Point mutations in a nanobody against a tautomerase

The target is a tautomerase.

Target sequence: MPLLQFETTVEMTVQQKRSFADAVRTSYSRRMQTGTGHVAVVIRPRGAGELSIGRQTDDDRLLFLDAEIRSGRTFEQKRSFALEVMDLTADEFDVPEPNMKVVFTEHEGRQMMGYDRVGSDWNPDEETDT

Starting nanobody, numbered sequentially rather than by an antibody scheme: QWQLVESGGGLVQAGGSLRLSCTASGRGFDVKAMGWYRQTAGNEREWVAFIKYLGTANYADSVKGRFTISRDNAKNTVYLQMNSLKPEDTAVYYCARRKKPGDFDPKDFYWGQGTPVTVSS

In silico complex, binder last:
Amino acid sequence: MPLLQFETTVEMTVQQKRSFADAVRTSYSRRMQTGTGHVAVVIRPRGAGELSIGRQTDDDRLLFLDAEIRSGRTFEQKRSFALEVMDLTADEFDVPEPNMKVVFTEHEGRQMMGYDRVGSDWNPDEETDT
Amino acid sequence: QWQLVESGGGLVQAGGSLRLSCTASGRGFDVKAMGWYRQTAGNEREWVAFIKYLGTANYADSVKGRFTISRDNAKNTVYLQMNSLKPEDTAVYYCARRKKPGDFDPKDFYWGQGTPVTVSS
């Protein structure tokens, strides 16, 4: 049920966006132990000067993730996912490590829903499909 | 903890083909770019090809059009398809993975053990 919201000044083609989103869904499924089918990815392109962080290098390539997720995961699961997304971003698009940020916002599972399903808190019995 | 294991080297006649494989193992799935270098006796390792996790590939000029790098992320495996082989392609081929994004200094790579390739005329 996660909603993964990216803000980035990295210029991506449509195919790069699709491939990045697929990789992020795969990473989320493996690190956060859930299926991929309900992993939503939003990519919001931003122009020069529209993103910044105090520690950034002179490079204007930035990427921020606001991850809206269900409650119940460990710190290590969240850290593992965050690091893998940042490694992917750094390696694929040459975004410097200081120019990235990931934030998790946890919700009670019932606050996250699709049309015909209401979420529940995550539990360790959930399966991956990756 | 990361291990890179190459395979697929051997002896081949000029004009022939070989496919090298490199499987990464260790803790966690790796989204970093991987590549191939080669080394002849008495020389530095020479870059051959590199492929990013999402499939963007780059090649040394000496192998463009003859070699194709690919990856299967589900298997943590990178392949080097070497076609139209020449005697000057004879080398030990090493799988490599950078420790940091954007780092091309070979001293900062993880390396496999190498797989020898001999191309005879």

All structures and binding effects described here were predicted by computation, and none was measured.

The first variant changed the nanobody's Pro101 to Ile in CDR3, where the proline rested against target Ala90 and Asp91. The mutation was predicted to be harmless but no improvement, so the starting design remained the current lead. Isoleucine kept the contact with Ala90 and lost the one with Asp91, which suggests that this bit of packing mattered little.

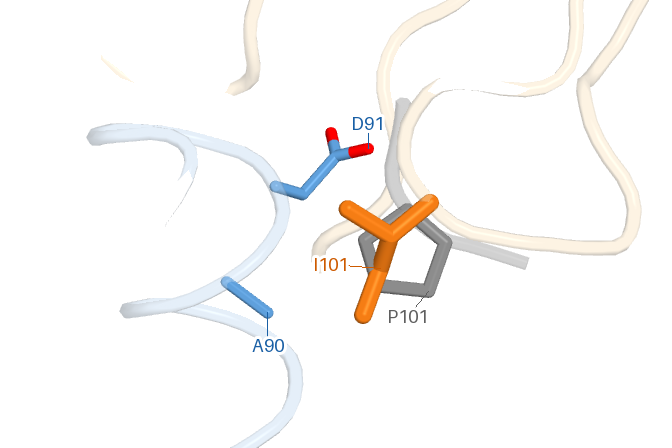
Pro101 to Ile beside target Ala90 and Asp91, with the old side chain gray, the new one orange and target residues blue. These views use one predicted model apiece and draw its polar contacts as dashes; a bond that most other predictions lack is treated as absent in the text.

In CDR1, Val31 to Tyr replaced a small branched side chain that touched target Glu84, Asp87 and Leu88. The predicted stability of the complex hardly moved, and valine stayed. Tyrosine lay against Glu84 and Leu88 and hydrogen-bonded to target Ser27 and Glu84. Elsewhere, nanobody Lys52 gained a salt bridge to target Asp94, while nanobody Phe29 lost its backbone hydrogen bond to target Arg31. The gains and losses may have cancelled.

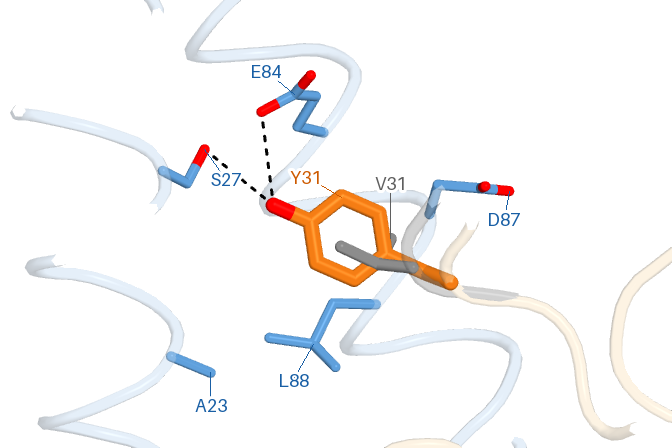
Val31 to Tyr with target Ala23, Ser27, Glu84, Asp87 and Leu88.

Gly28 to Asp added a negative charge at a CDR1 position that only grazed target Arg31. This was predicted to be neutral and was not kept. Aspartate also did no more than brush Arg31, so the opposite charges apparently failed to pair. The salt bridge from nanobody Lys52 to target Asp94 appeared here too, again with no net benefit.

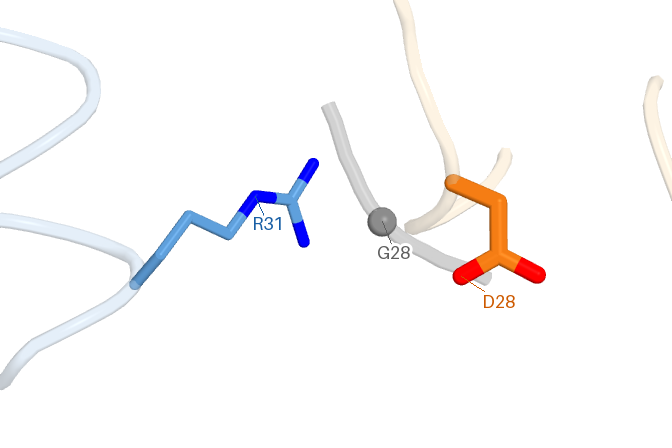
Gly28 to Asp near target Arg31.

Tyr53 to Asn shortened a CDR2 residue that lay against target Ala23 and Leu88 and hydrogen-bonded through its backbone to target Glu92. The mutation was predicted to destabilize the complex, so tyrosine was retained. The variant could not be placed reliably on the target, leaving its contacts unknown. A small polar amide probably could not cover the hydrophobic surface as the ring had.

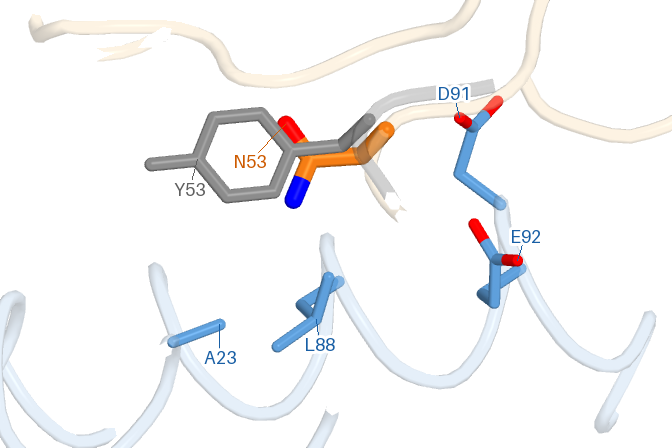
Tyr53 to Asn with target Ala23, Leu88, Asp91 and Glu92.

Phe29 to Tyr added a hydroxyl to the CDR1 residue that leaned on target Arg30 and made the backbone hydrogen bond to Arg31. Predicted binding was about the same, and the current lead stood. Tyrosine touched both Arg30 and target Glu84 but lost the backbone bond, plausibly an even trade.

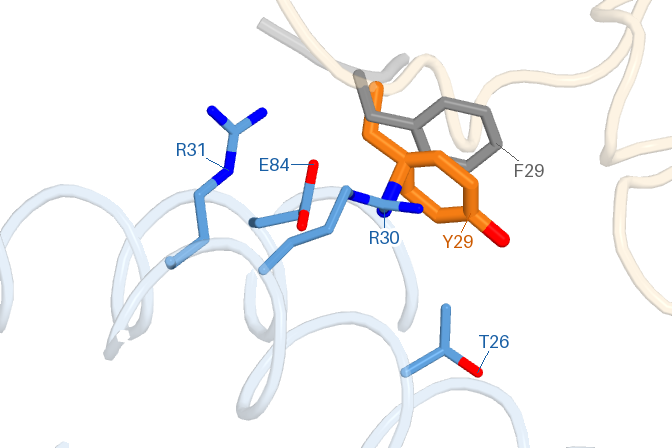
Phe29 to Tyr with target Thr26, Arg30, Arg31 and Glu84.

The next variant carried Leu54 to Glu in CDR2. The leucine nestled among target Ser19, Phe20, Leu88 and Glu92, with its backbone hydrogen-bonded to Glu92. The change was predicted to be very harmful and was dropped. No trustworthy binding geometry emerged, but a carboxylate here would likely have to shed water beside hydrophobic residues while being repelled by Glu92.

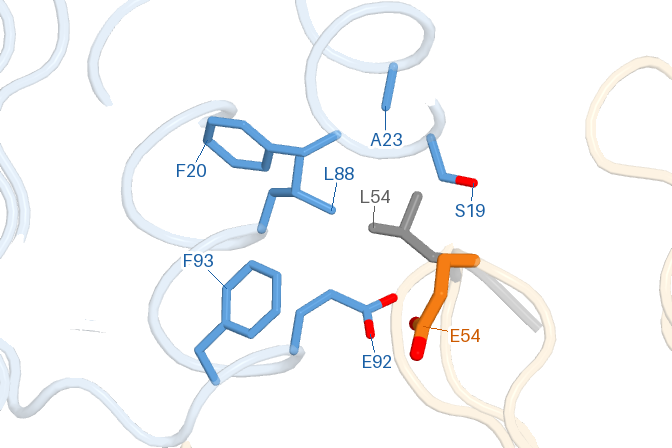
Leu54 to Glu, overlaid on the earlier design's pose, with target Ser19, Phe20, Ala23, Leu88, Glu92 and Phe93.

Val31 to Trp put the largest side chain where valine met target Glu84, Asp87 and Leu88. It was predicted to be harmless, with no gain to carry forward. Tryptophan kept Glu84 and Leu88, gave up Asp87 and reached target Ala23 and Ser27. As with tyrosine, nanobody Lys52 gained its salt bridge to Asp94 and nanobody Phe29 lost its backbone bond to Arg31. There seemed to be room for a large ring, at the price of adjustments nearby.

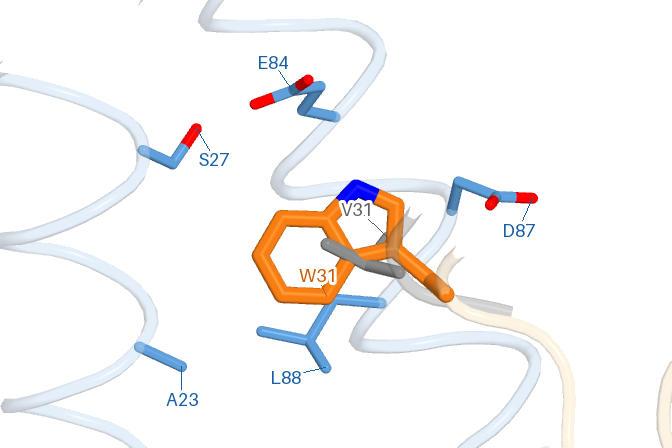
Val31 to Trp with target Ala23, Ser27, Glu84, Asp87 and Leu88.

Gly28 to Tyr placed a ring at the CDR1 position that scarcely reached target Arg31. The prediction showed no appreciable effect, so glycine stayed. Tyrosine did settle against Arg31, but that contact may have been too peripheral to count for much.

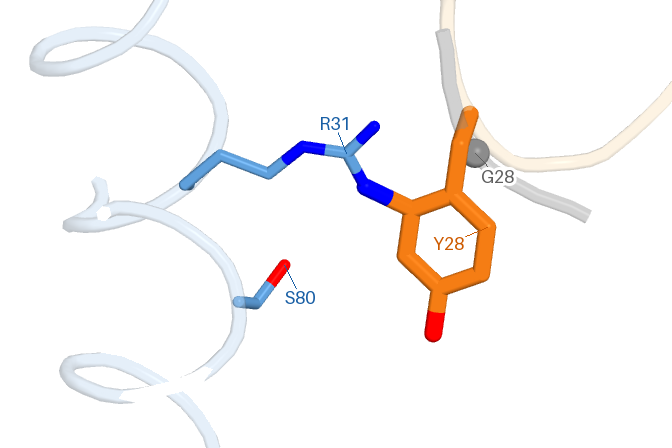
Gly28 to Tyr near target Arg31 and Ser80.

Lys32 to Leu removed a positive charge from CDR1, where the lysine lay along target Asp87 and formed a salt bridge with it. The mutation was predicted to stabilize the complex greatly, and this variant became the current lead. Leucine packed against both Asp87 and target Asp91, and nanobody Pro101 gained a contact with Asp87. A surface salt bridge often yields little, because both charges lose some hydration and the flexible lysine must be held still. A compact nonpolar side chain probably fitted this face of the helix more snugly, acidic though it is.

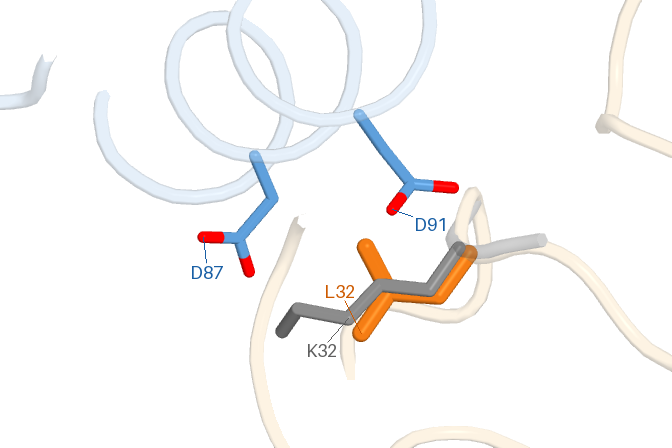
Lys32 to Leu with target Asp87 and Asp91.

On the Leu32 background, Phe104 to Asn altered a CDR3 residue that had no lasting contact with the target. It was predicted to be helpful and joined Leu32 in the current lead. Asparagine made no consistent contact either, so the interface contacts do not explain the gain. An effect on the shape of the loop is one possibility.

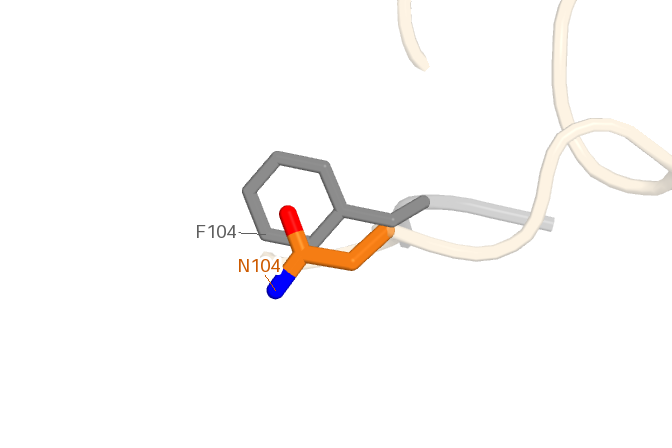
Phe104 to Asn, with no target residue close enough to be drawn.

Leu32 to Phe enlarged the side chain now sitting against target Asp87 and Asp91. Relative to the current lead, this was predicted to be harmful, and leucine was kept. Phenylalanine touched the same residues, so the difference may lie in shape, with a flat, rigid ring fitting the helix less well than a branched chain.

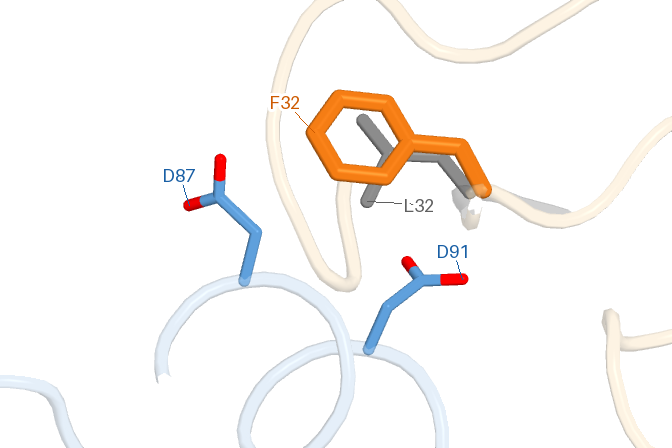
Leu32 to Phe with target Asp87 and Asp91.

Leu54 to Tyr introduced an aromatic residue at the CDR2 site bordered by target Ser19, Phe20, Leu88 and Glu92. A large destabilization was predicted, and the variant was set aside. Its position on the target was too uncertain for contacts to be read. Tyrosine may have been too bulky for the space, or its hydroxyl too polar.

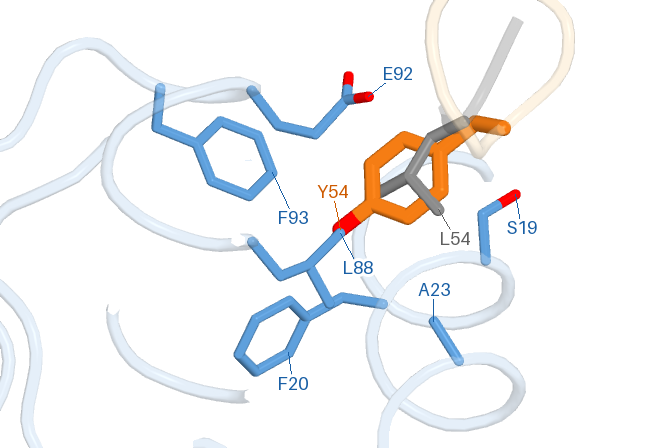
Leu54 to Tyr with target Ser19, Phe20, Ala23, Leu88, Glu92 and Phe93.

Leu54 to Arg brought a positive charge to the same site, where leucine touched the acidic Glu92 as well as Ser19, Phe20 and Leu88. This was predicted to be severely harmful, leaving the current lead unchanged. Again there was no dependable model of the complex. Since an acid, a base and a polar aromatic all fared badly, the likeliest requirement is a nonpolar side chain of about leucine's size.

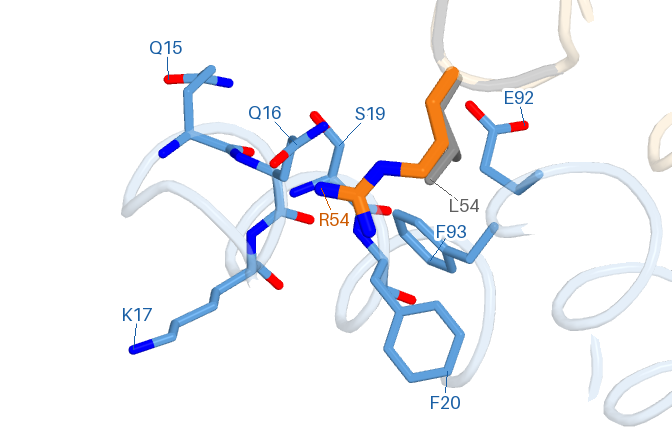
Leu54 to Arg, overlaid on the earlier design's pose, with nearby target residues including Ser19, Phe20, Glu92 and Phe93.

Val31 to His exchanged the CDR1 valine lying against target Glu84, Asp87 and Leu88 for an imidazole side chain. The mutation was predicted to destabilize the complex strongly and was not adopted. Histidine still touched Glu84 and Leu88 but not Asp87. That loss alone is an unlikely explanation, because tyrosine and tryptophan also lost Asp87. They added contacts in return, whereas histidine may have put a polar ring beside Leu88 without compensation. They were also tested before Leu32 and Asn104 were present, so the comparison is imperfect.

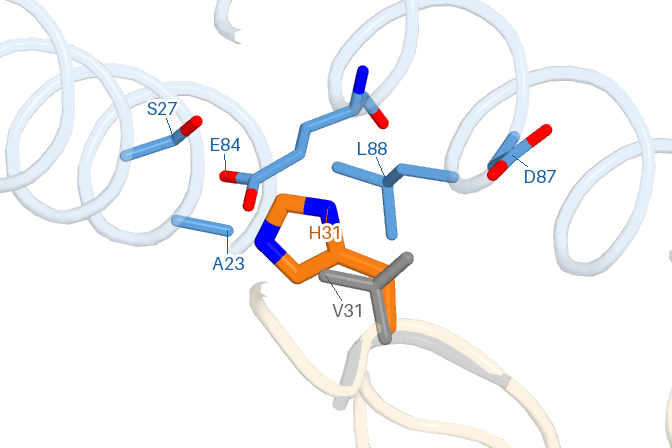
Val31 to His with target Ala23, Ser27, Glu84, Asp87 and Leu88.

Phe29 to Ser removed a CDR1 ring that, in the current lead, rested against target Glu84. The change was predicted to stabilize the complex and was carried forward. Serine stayed in contact with Glu84 and added a hydrogen bond to it, while the backbone of nanobody Gly28 gained a hydrogen bond to target Arg31. A small hydroxyl side chain probably suited this charged surface better and let the loop settle against it.

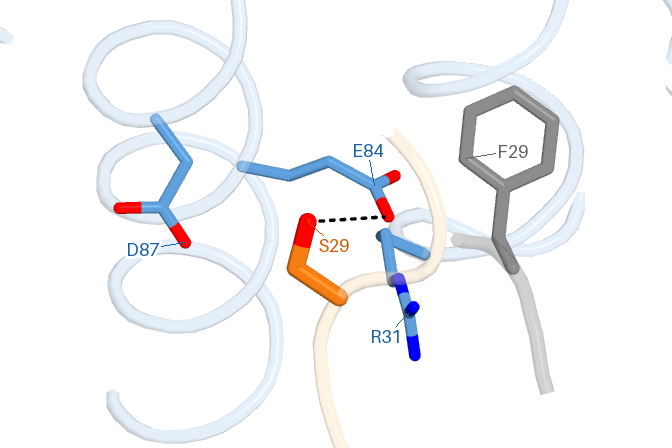
Phe29 to Ser, with the previous nanobody overlaid on the new pose, beside target Arg31, Glu84 and Asp87.

The best design overall combined Lys32 to Leu, Phe104 to Asn and Phe29 to Ser. It was predicted to form a far more stable complex than the starting nanobody, and its interface was modelled with confidence.

Final sequence: QWQLVESGGGLVQAGGSLRLSCTASGRGSDVLAMGWYRQTAGNEREWVAFIKYLGTANYADSVKGRFTISRDNAKNTVYLQMNSLKPEDTAVYYCARRKKPGDNDPKDFYWGQGTPVTVSS

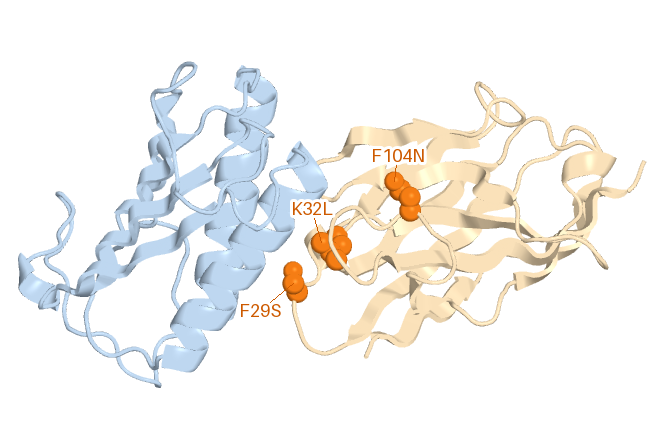
The whole final complex, with the target pale blue, the nanobody pale orange and the side chains that differ from the start as orange spheres.

Taken together, the predictions favor a binder that covers the target's helical surface from Glu84 to Glu92, along with neighboring Ser19, Phe20 and Ala23, using well-fitted nonpolar side chains surrounded by hydrogen bonds. In CDR2 that means leucine at 54 against target Phe20 and Leu88, and a ring such as tyrosine at 53. In CDR1 it means leucine at 32, a small hydrogen-bonding residue at 29, and valine at 31, where tyrosine and tryptophan were tolerated in the starting design. Asparagine was preferred to phenylalanine at 104 for reasons that remain unclear, and the mutations tried at 28 and 101 made little difference.

In the final model, target Asp91 also formed a salt bridge with nanobody Arg98 and hydrogen bonds with the backbones of nanobody Ala33 and Gly102. Nanobody Lys52 bonded to the backbone of target Glu92, and nanobody Asp30 paired with target Arg30 while sitting near the like-charged Glu84. These nanobody positions were never varied, so their individual worth is unknown.

The predictions argue against charged or bulky polar residues at 54, a small polar residue at 53, histidine at 31, and lysine or phenylalanine at 32. Although this site is rich in acidic residues, leucine was favored over a positive charge at both 32 and 54.